A nanobody against a Streptomyces DUF1905 domain-containing protein

The starting design was a nanobody that sat against a short helix and neighbouring loops of its target, a DUF1905 domain-containing protein from Streptomyces. All structures and judgements of binding here came from computed predictions, not measurements.

Target sequence: MSIVTRLHIDNGELTVRLPWRWALAARRRTVRLPLRFVDEVRVEPNWWRAVRPRPDPGYRFRPGRWCVGEIKHTRGRDFIALRARGPALVVSTSGRQAPYTRLALSTADPEADAARIRQGAKT

Starting nanobody: EVQLQESGGGLVQAGGSLRLSCAASGSIGSIFTAGWYRQAPGKQREVVAVIIFGGGTEYVDSVKGRFTISRDNAKNTVYLQMNSLKPEDTAVYYCNVIFADRDGVEEWGKGTLVTVSS

Modelled complex:
Amino acid sequence: MSIVTRLHIDNGELTVRLPWRWALAARRRTVRLPLRFVDEVRVEPNWWRAVRPRPDPGYRFRPGRWCVGEIKHTRGRDFIALRARGPALVVSTSGRQAPYTRLALSTADPEADAARIRQGAKT
Amino acid sequence: EVQLQESGGGLVQAGGSLRLSCAASGSIGSIFTAGWYRQAPGKQREVVAVIIFGGGTEYVDSVKGRFTISRDNAKNTVYLQMNSLKPEDTAVYYCNVIFADRDGVEEWGKGTLVTVSS
Repeated sequence: MSIVTRLHIDNGELTVRLPWRWALAARRRTVRLPLRFVDEVRVEPNWWRAVRPRPDPGYRFRPGRWCVGEIKHTRGRDFIALRARGPALVVSTSGRQAPYTRLALSTADPEADAARIRQGAKT
Repeated sequence: EVQLQESGGGLVQAGGSLRLSCAASGSIGSIFTAGWYRQAPGKQREVVAVIIFGGGTEYVDSVKGRFTISRDNAKNTVYLQMNSLKPEDTAVYYCNVIFADRDGVEEWGKGTLVTVSS
């Protein structure tokens, strides 16, 4: 069984729960994003393209296994939690108050999760 | 500015082998990814094989076990060894680099045609 994040939406908020191993690497169990900040949701077929290129990345990476952490950049921070294979769910945000500029996540069903987030973000 | 030049394409019979080379004309020191993509007639360009910053390789499922990506840092060259070629592998193959230190600048080669006959 592949290790992935689990998503749930409640009271206008997306909660991303990390599997145990990734939670240790990221030093956090969950990531939250109010849906009002969601701008675009897409599925990226090539997971590495969901990772913002940086010469000195702030994330932890085990090749062929997982890539987890934050990527700090001039416009904010991205959170990534990727199994380093298959597609990635990418949630882009808008607004200066958003806690993240982008989430890049491995989930069991990225297309279904994208649809759920898009529907939840409609207010 | 880095320029990428592919070589090693051509016509080969099914079951045969080819080795593609991608030579860079400038410094490739801060590479996020380096790899090979292909585009068959009437299809979208797809990833074939990629080397990711921090190590690791990814292959499209249809080429696993048959293709091997490698690089020679001394020669600033990326290779794709293609074995057990099938007619479905017929495509234009493109070298690609995404840089980590150039705000994610992406460079493409011009492509090299690989034709696999029955």

With each chain numbered sequentially, the binder's Thr33 (CDR1), Val47 (framework) and Val50, Ile52 and Glu58 (CDR2) gathered around target Trp48. Ile52 also reached target Trp47 and Phe61. Along the target's adjoining loop, binder Phe32 lay against Val51 and Pro53, and binder Ala100 against Arg54 and Pro55. Target Arg49 formed a hydrogen bond with framework Tyr37 and a salt bridge with Glu106 of CDR3. Each mutant was made from the best design so far, the working design, and compared with it.

1. Replacing Glu106 with Tyr in CDR3 was predicted to be severely damaging. The carboxylate had paired with target Arg49, and the mutant could not be placed reliably on the target. A neutral ring cannot form a salt bridge, which probably explained the loss.

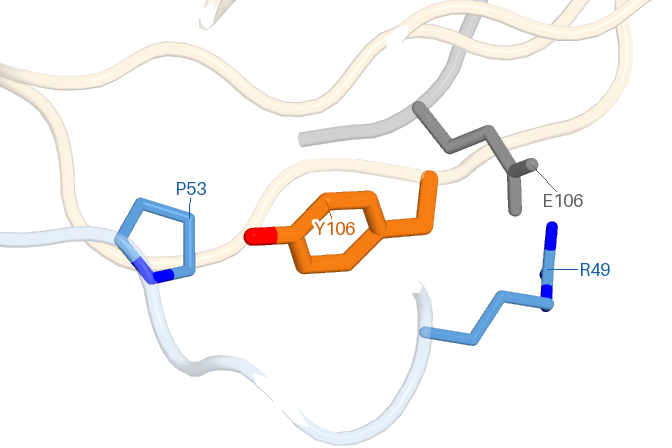
Glu106 to Tyr near target Arg49 and Pro53, with the old side chain gray, the new one orange and target residues blue. Dashes in these pictures mark polar contacts in a single prediction; the discussion ignores those that don't recur across predictions.

2. Gly56 to Ala, in CDR2, left the modelled interface essentially unchanged. Both residues only grazed target Pro63, so a methyl group apparently added little. Binder Val47 lost its contact with target Asn46, and the starting design was kept.

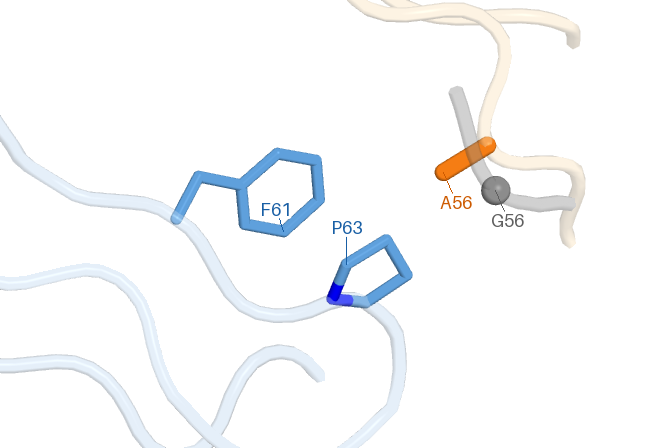
Gly56 to Ala beside target Phe61 and Pro63.

3. With Thr33 to Phe, Glu58 to Leu, Asp101 to Gln and Glu106 to Trp, the modelled interface deteriorated sharply. No dependable binding position emerged. As in the first mutant, the acid facing target Arg49 was gone, but two neighbours of target Trp48, binder Thr33 and Glu58, had also changed, so the blame could not be assigned.

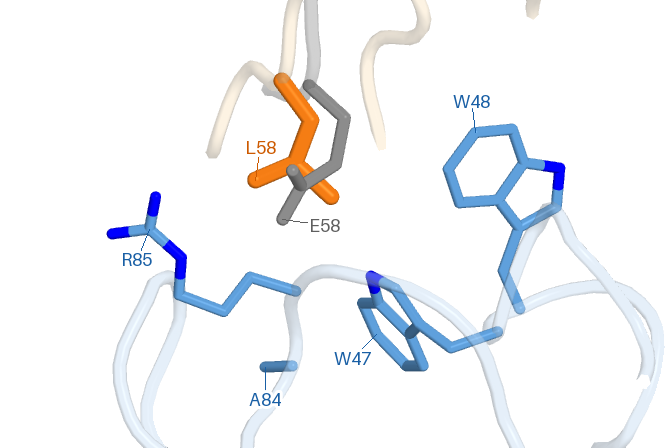
Glu58 to Leu, overlaid on the earlier pose, with target Trp47, Trp48, Ala84 and Arg85.

4. Asp101 to Leu was predicted to be tolerated, without gain. Neither side chain at this CDR3 position kept steady contact with the target, and a hydrophobic group offers little without a surface to cover. The working design stayed the same.

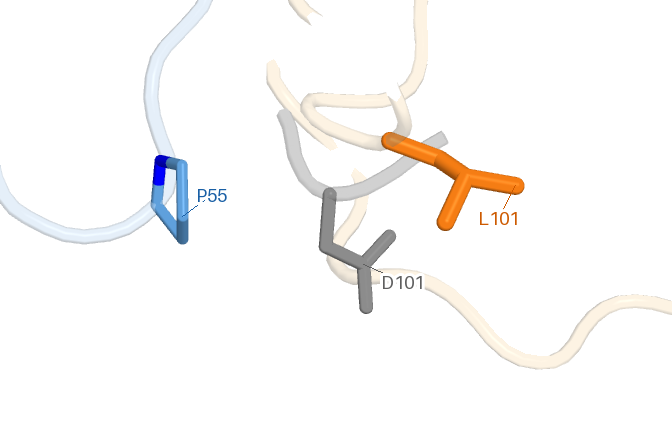
Asp101 to Leu near target Pro55.

5. The combination of Phe32 to Leu, Phe53 to Leu and Phe99 to Met was predicted to be very damaging. Its placement on the target was uncertain. Of the three rings removed, only Phe32 had been well packed, against target Val51 and Pro53. Flat rings stack well on proline, making that loss a plausible but untested cause.

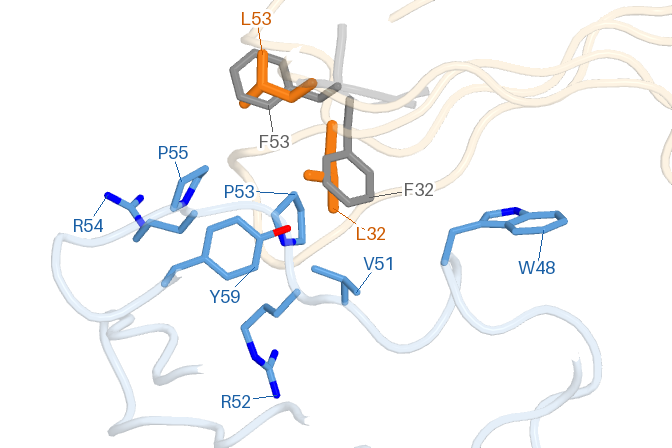
Phe53 to Leu and Phe32 to Leu with target Val51, Pro53, Pro55 and Tyr59.

6. The modelled interface deteriorated greatly with Phe53 to Tyr, Gly55 to Lys, Gly56 to Glu and Phe99 to Asp. Yet Tyr53 gained packing on target Pro55 and Pro57 and a hydrogen bond to the Pro55 backbone, while Glu56 settled against target Phe61 and Pro63. Lys55 and Asp99 made little or no contact. The contacts did not explain this result.

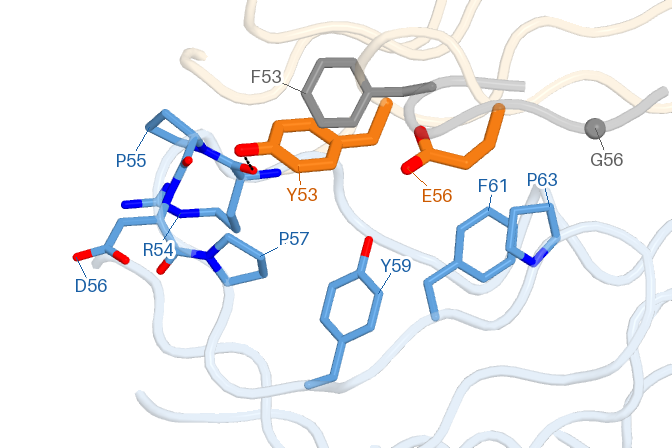
Phe53 to Tyr and Gly56 to Glu with target Pro55, Pro57, Phe61 and Pro63.

7. Together, Ser30 to Ile, Phe53 to Trp, Ala100 to Leu and Glu106 to Asp were predicted to be tolerated. Asp106 preserved the salt bridge to target Arg49, suggesting that charge mattered more than length, and binder Asn96 added a hydrogen bond to that arginine. Leu100 extended its packing to target Pro53, while Ile30 and Trp53 stayed peripheral. With no net gain, the mutant was set aside.

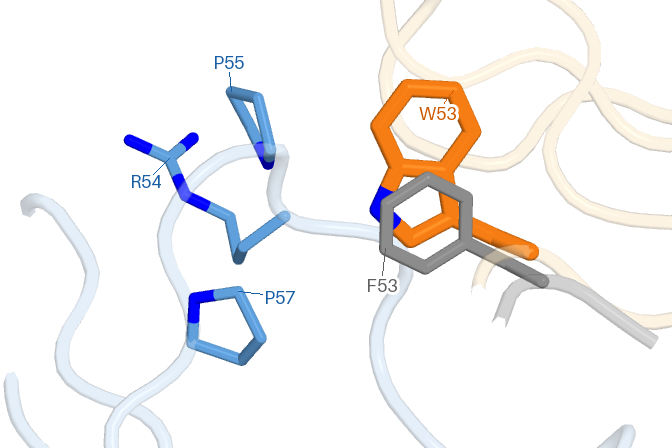
Phe53 to Trp near target Arg54, Pro55 and Pro57.

8. Gly56 to Gln was predicted to be advantageous, and this mutant became the working design. Where glycine and alanine had only brushed target Pro63, glutamine packed against it and hydrogen-bonded to the backbone of target Gly64. Its reach and polar tip probably accounted for the gain. Binder Ile52 lost contact with target Phe61, while binder Phe53 now lay among target Trp47, Val51, Tyr59, Phe61 and Cys67.

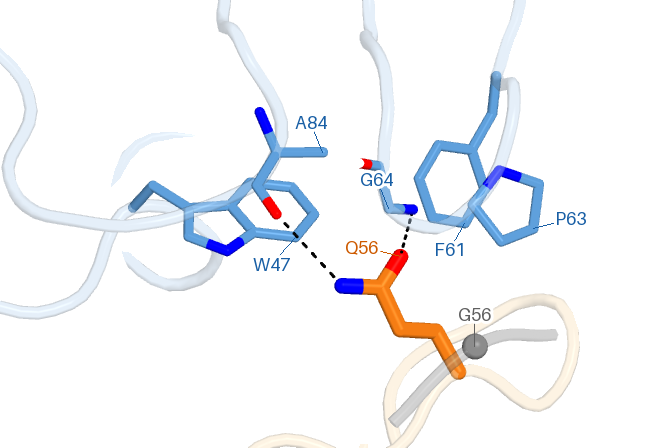
Gly56 to Gln with target Phe61, Pro63 and Gly64.

9. Ile52 to Val, Phe53 to Tyr, Glu58 to Leu and Ala100 to Gly made the modelled interface deteriorate markedly. Tyr53 kept only target Phe61 from the cluster that phenylalanine had occupied, perhaps because its hydroxyl fitted poorly there. Val52 lost target Trp47, and binder Gln56 came off target Pro63. Binder Tyr37 switched its hydrogen bond from target Arg49 to Trp48. New packing of Leu58 on that tryptophan evidently did not compensate.

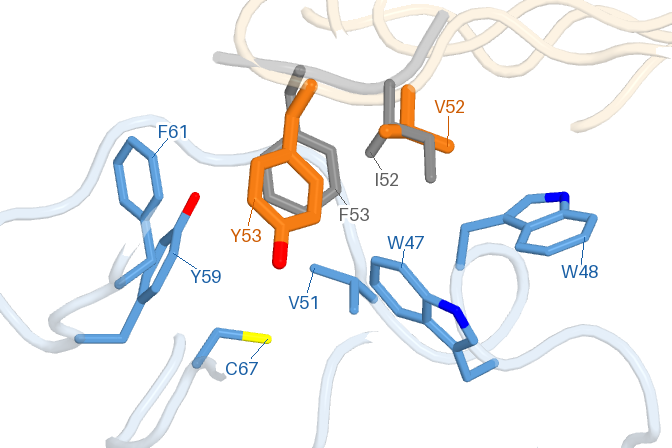
Phe53 to Tyr and Ile52 to Val with target Trp47, Trp48, Tyr59 and Phe61.

10. The mutant carrying Phe32 to Met, Gly54 to Arg, Ile98 to Asn and Gly104 to Thr was predicted to be heavily damaging. Met32 retained only a glancing contact with target Pro53, and the nanobody shifted. Asn98 and Thr104 reached target Arg49, but binder Tyr37 lost its bond to it, and binder Val47 and Ile52 left target Trp48. The new contacts seemed a poor exchange for the old.

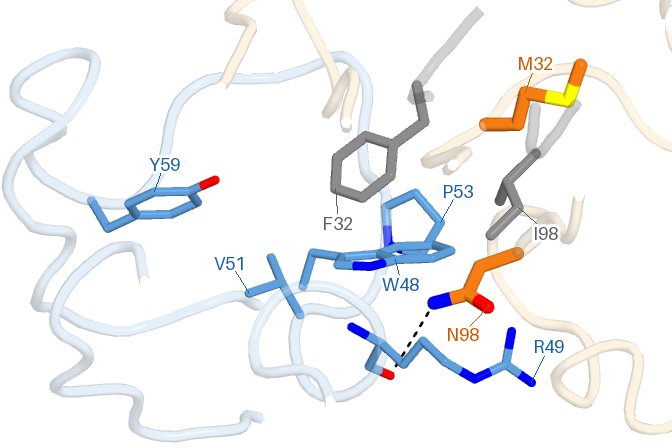
Phe32 to Met and Ile98 to Asn with target Arg49, Val51 and Pro53.

11. A large deterioration of the modelled interface followed Phe53 to Trp, Asn96 to Gln and Gly104 to Val. No convincing complex was found. Trp53 had been tolerated in mutant 7, when that position was peripheral, but might have been too bulky for the cluster Phe53 now occupied. The other replacements, near target Arg49 and Pro53, could also have contributed.

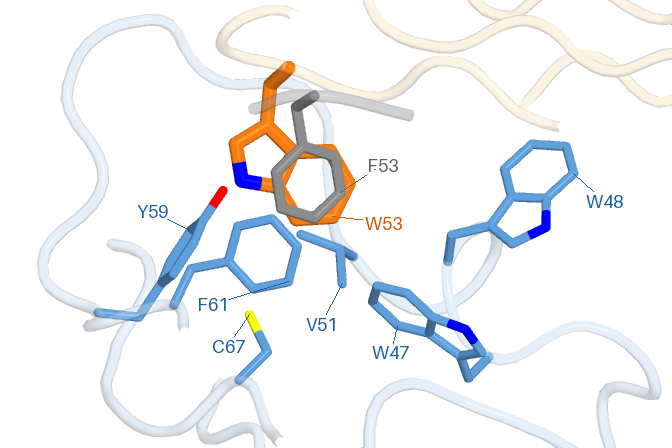
Phe53 to Trp with target Trp47, Val51, Tyr59, Phe61 and Cys67.

12. Val50 to Thr, Glu58 to Gly, Phe99 to Pro and Ala100 to Leu were together predicted to be very damaging. The binding position was again unresolved. Only Val50 had been firmly packed, against target Trp48, where a hydroxyl might be unwelcome. Proline could also have distorted CDR3, and glycine loosened CDR2.

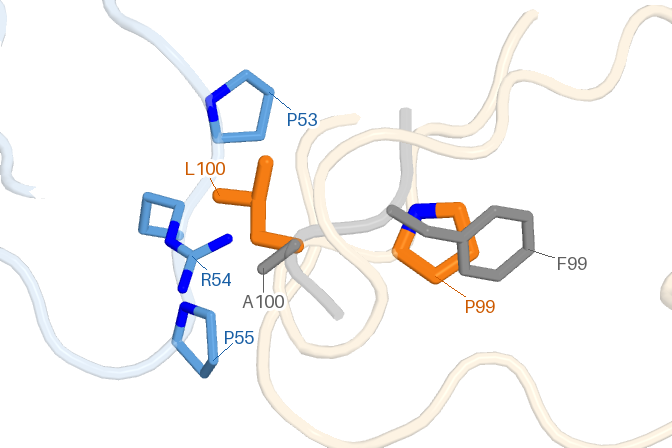
Ala100 to Leu and Phe99 to Pro, overlaid on the earlier pose, with target Pro53, Arg54 and Pro55.

13. With Phe32 to His, Ile52 to Val and Gly55 to Leu, the modelled interface improved greatly, and all three were carried forward. His32 kept a ring against target Val51 and Pro53 and added a hydrogen bond to the Val51 backbone. Leu55 covered target Phe61 and Pro63, where glycine had made no steady contact. Val52 held target Trp47 and Trp48, and binder Glu58 gained a hydrogen bond to Trp47. His32 and Leu55 were plausible contributors, but neither was tested alone.

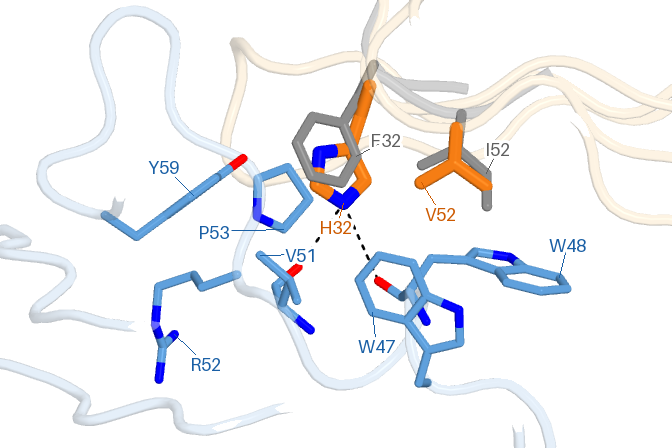
Phe32 to His and Ile52 to Val with target Trp47, Trp48, Val51 and Pro53.

14. Thr33 to Val, Phe99 to Trp, Asp101 to Gln and Arg102 to Tyr were predicted to be advantageous and joined the working design. Val33 met target Trp48 with a methyl in place of a hydroxyl, while the three CDR3 replacements made little or no contact. Binder Ala100 and Asp103, however, gained packing and a salt bridge, respectively, with target Arg54. The loop may have settled more favorably, offsetting the loss of binder Val47 and Glu58 contacts with target Trp48.

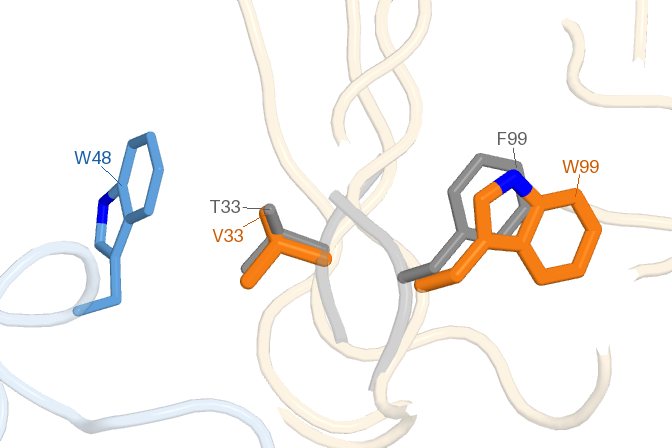
Thr33 to Val and Phe99 to Trp, with target Trp48.

15. The modelled interface deteriorated severely with Val52 to Ile, Phe53 to Gly, Leu55 to Val and Ile98 to Glu. The mutant had no trustworthy placement. Glycine removed the ring that had lain against target Trp47, Trp48, Val51, Tyr59 and Phe61, the likeliest cause, although shortening Leu55 or adding a charge at binder position 98 might also have hurt.

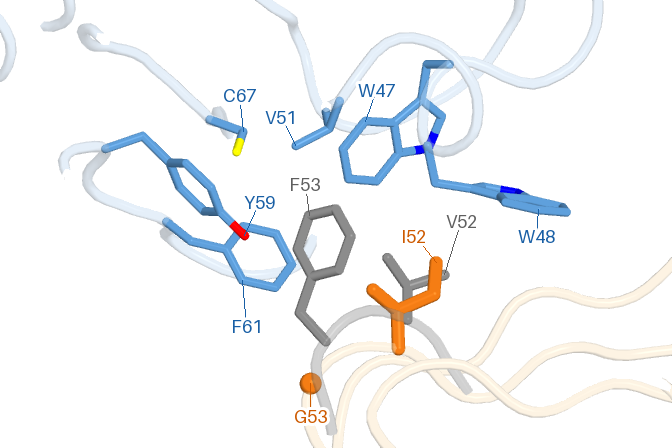
Phe53 to Gly and Val52 to Ile, overlaid on the earlier pose, with target Trp47, Trp48, Tyr59 and Phe61.

16. Val33 to Ile, Val52 to Ala and Phe53 to Leu were predicted to be strongly damaging. Ile33 stayed on target Trp48 and binder Val47 returned to it, but Leu53 no longer reached it, and Ala52 lost target Trp47. The two smaller side chains probably filled this aromatic surface less completely.

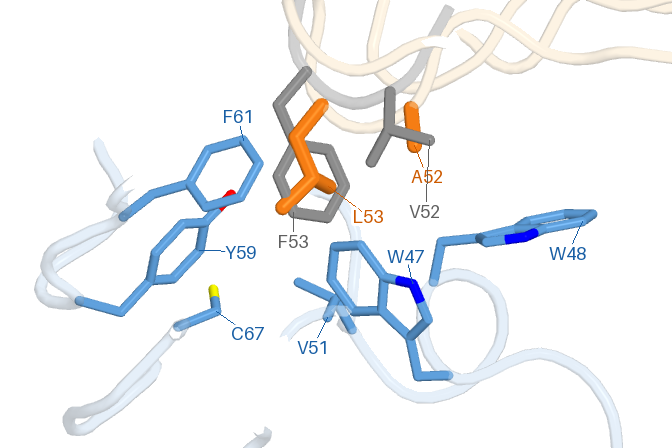
Phe53 to Leu and Val52 to Ala with target Trp47, Trp48, Tyr59 and Phe61.

Mutant 14 was the best design overall, with a confidently modelled interface and predicted binding far better than at the start.

Final nanobody: EVQLQESGGGLVQAGGSLRLSCAASGSIGSIHVAGWYRQAPGKQREVVAVIVFGLQTEYVDSVKGRFTISRDNAKNTVYLQMNSLKPEDTAVYYCNVIWAQYDGVEEWGKGTLVTVSS

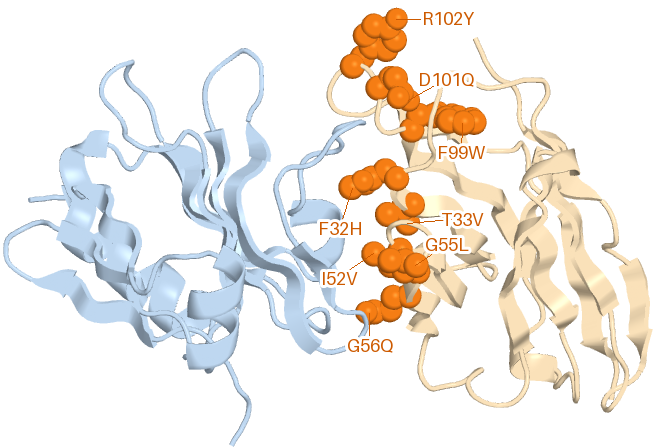
The final complex, with the target pale blue, the binder pale orange and side chains differing from the start as orange spheres.

The predictions favored a binder that covered the target's aromatic patch with closely fitting nonpolar side chains: Val33, Val50 and Val52 against target Trp48, Phe53 among target Trp47, Trp48, Val51, Tyr59 and Phe61, and Leu55 on target Phe61 and Pro63. Around this patch they favored residues that both packed and hydrogen-bonded to the target backbone, namely Gln56 at target Gly64 and Ala84, and the ring of His32 at target Val51. Acids suited the target's arginines, with binder Glu106, supported by Tyr37, facing Arg49 and binder Asp103 facing Arg54.

The clearest thing to avoid was an aromatic residue in place of the acid at binder position 106. Mutants that removed the ring at position 32, or replaced Phe53 once it was well packed, were also strongly disfavored, although each carried other replacements. Extra hydrophobicity without a contact, as with Leu101, brought no predicted benefit.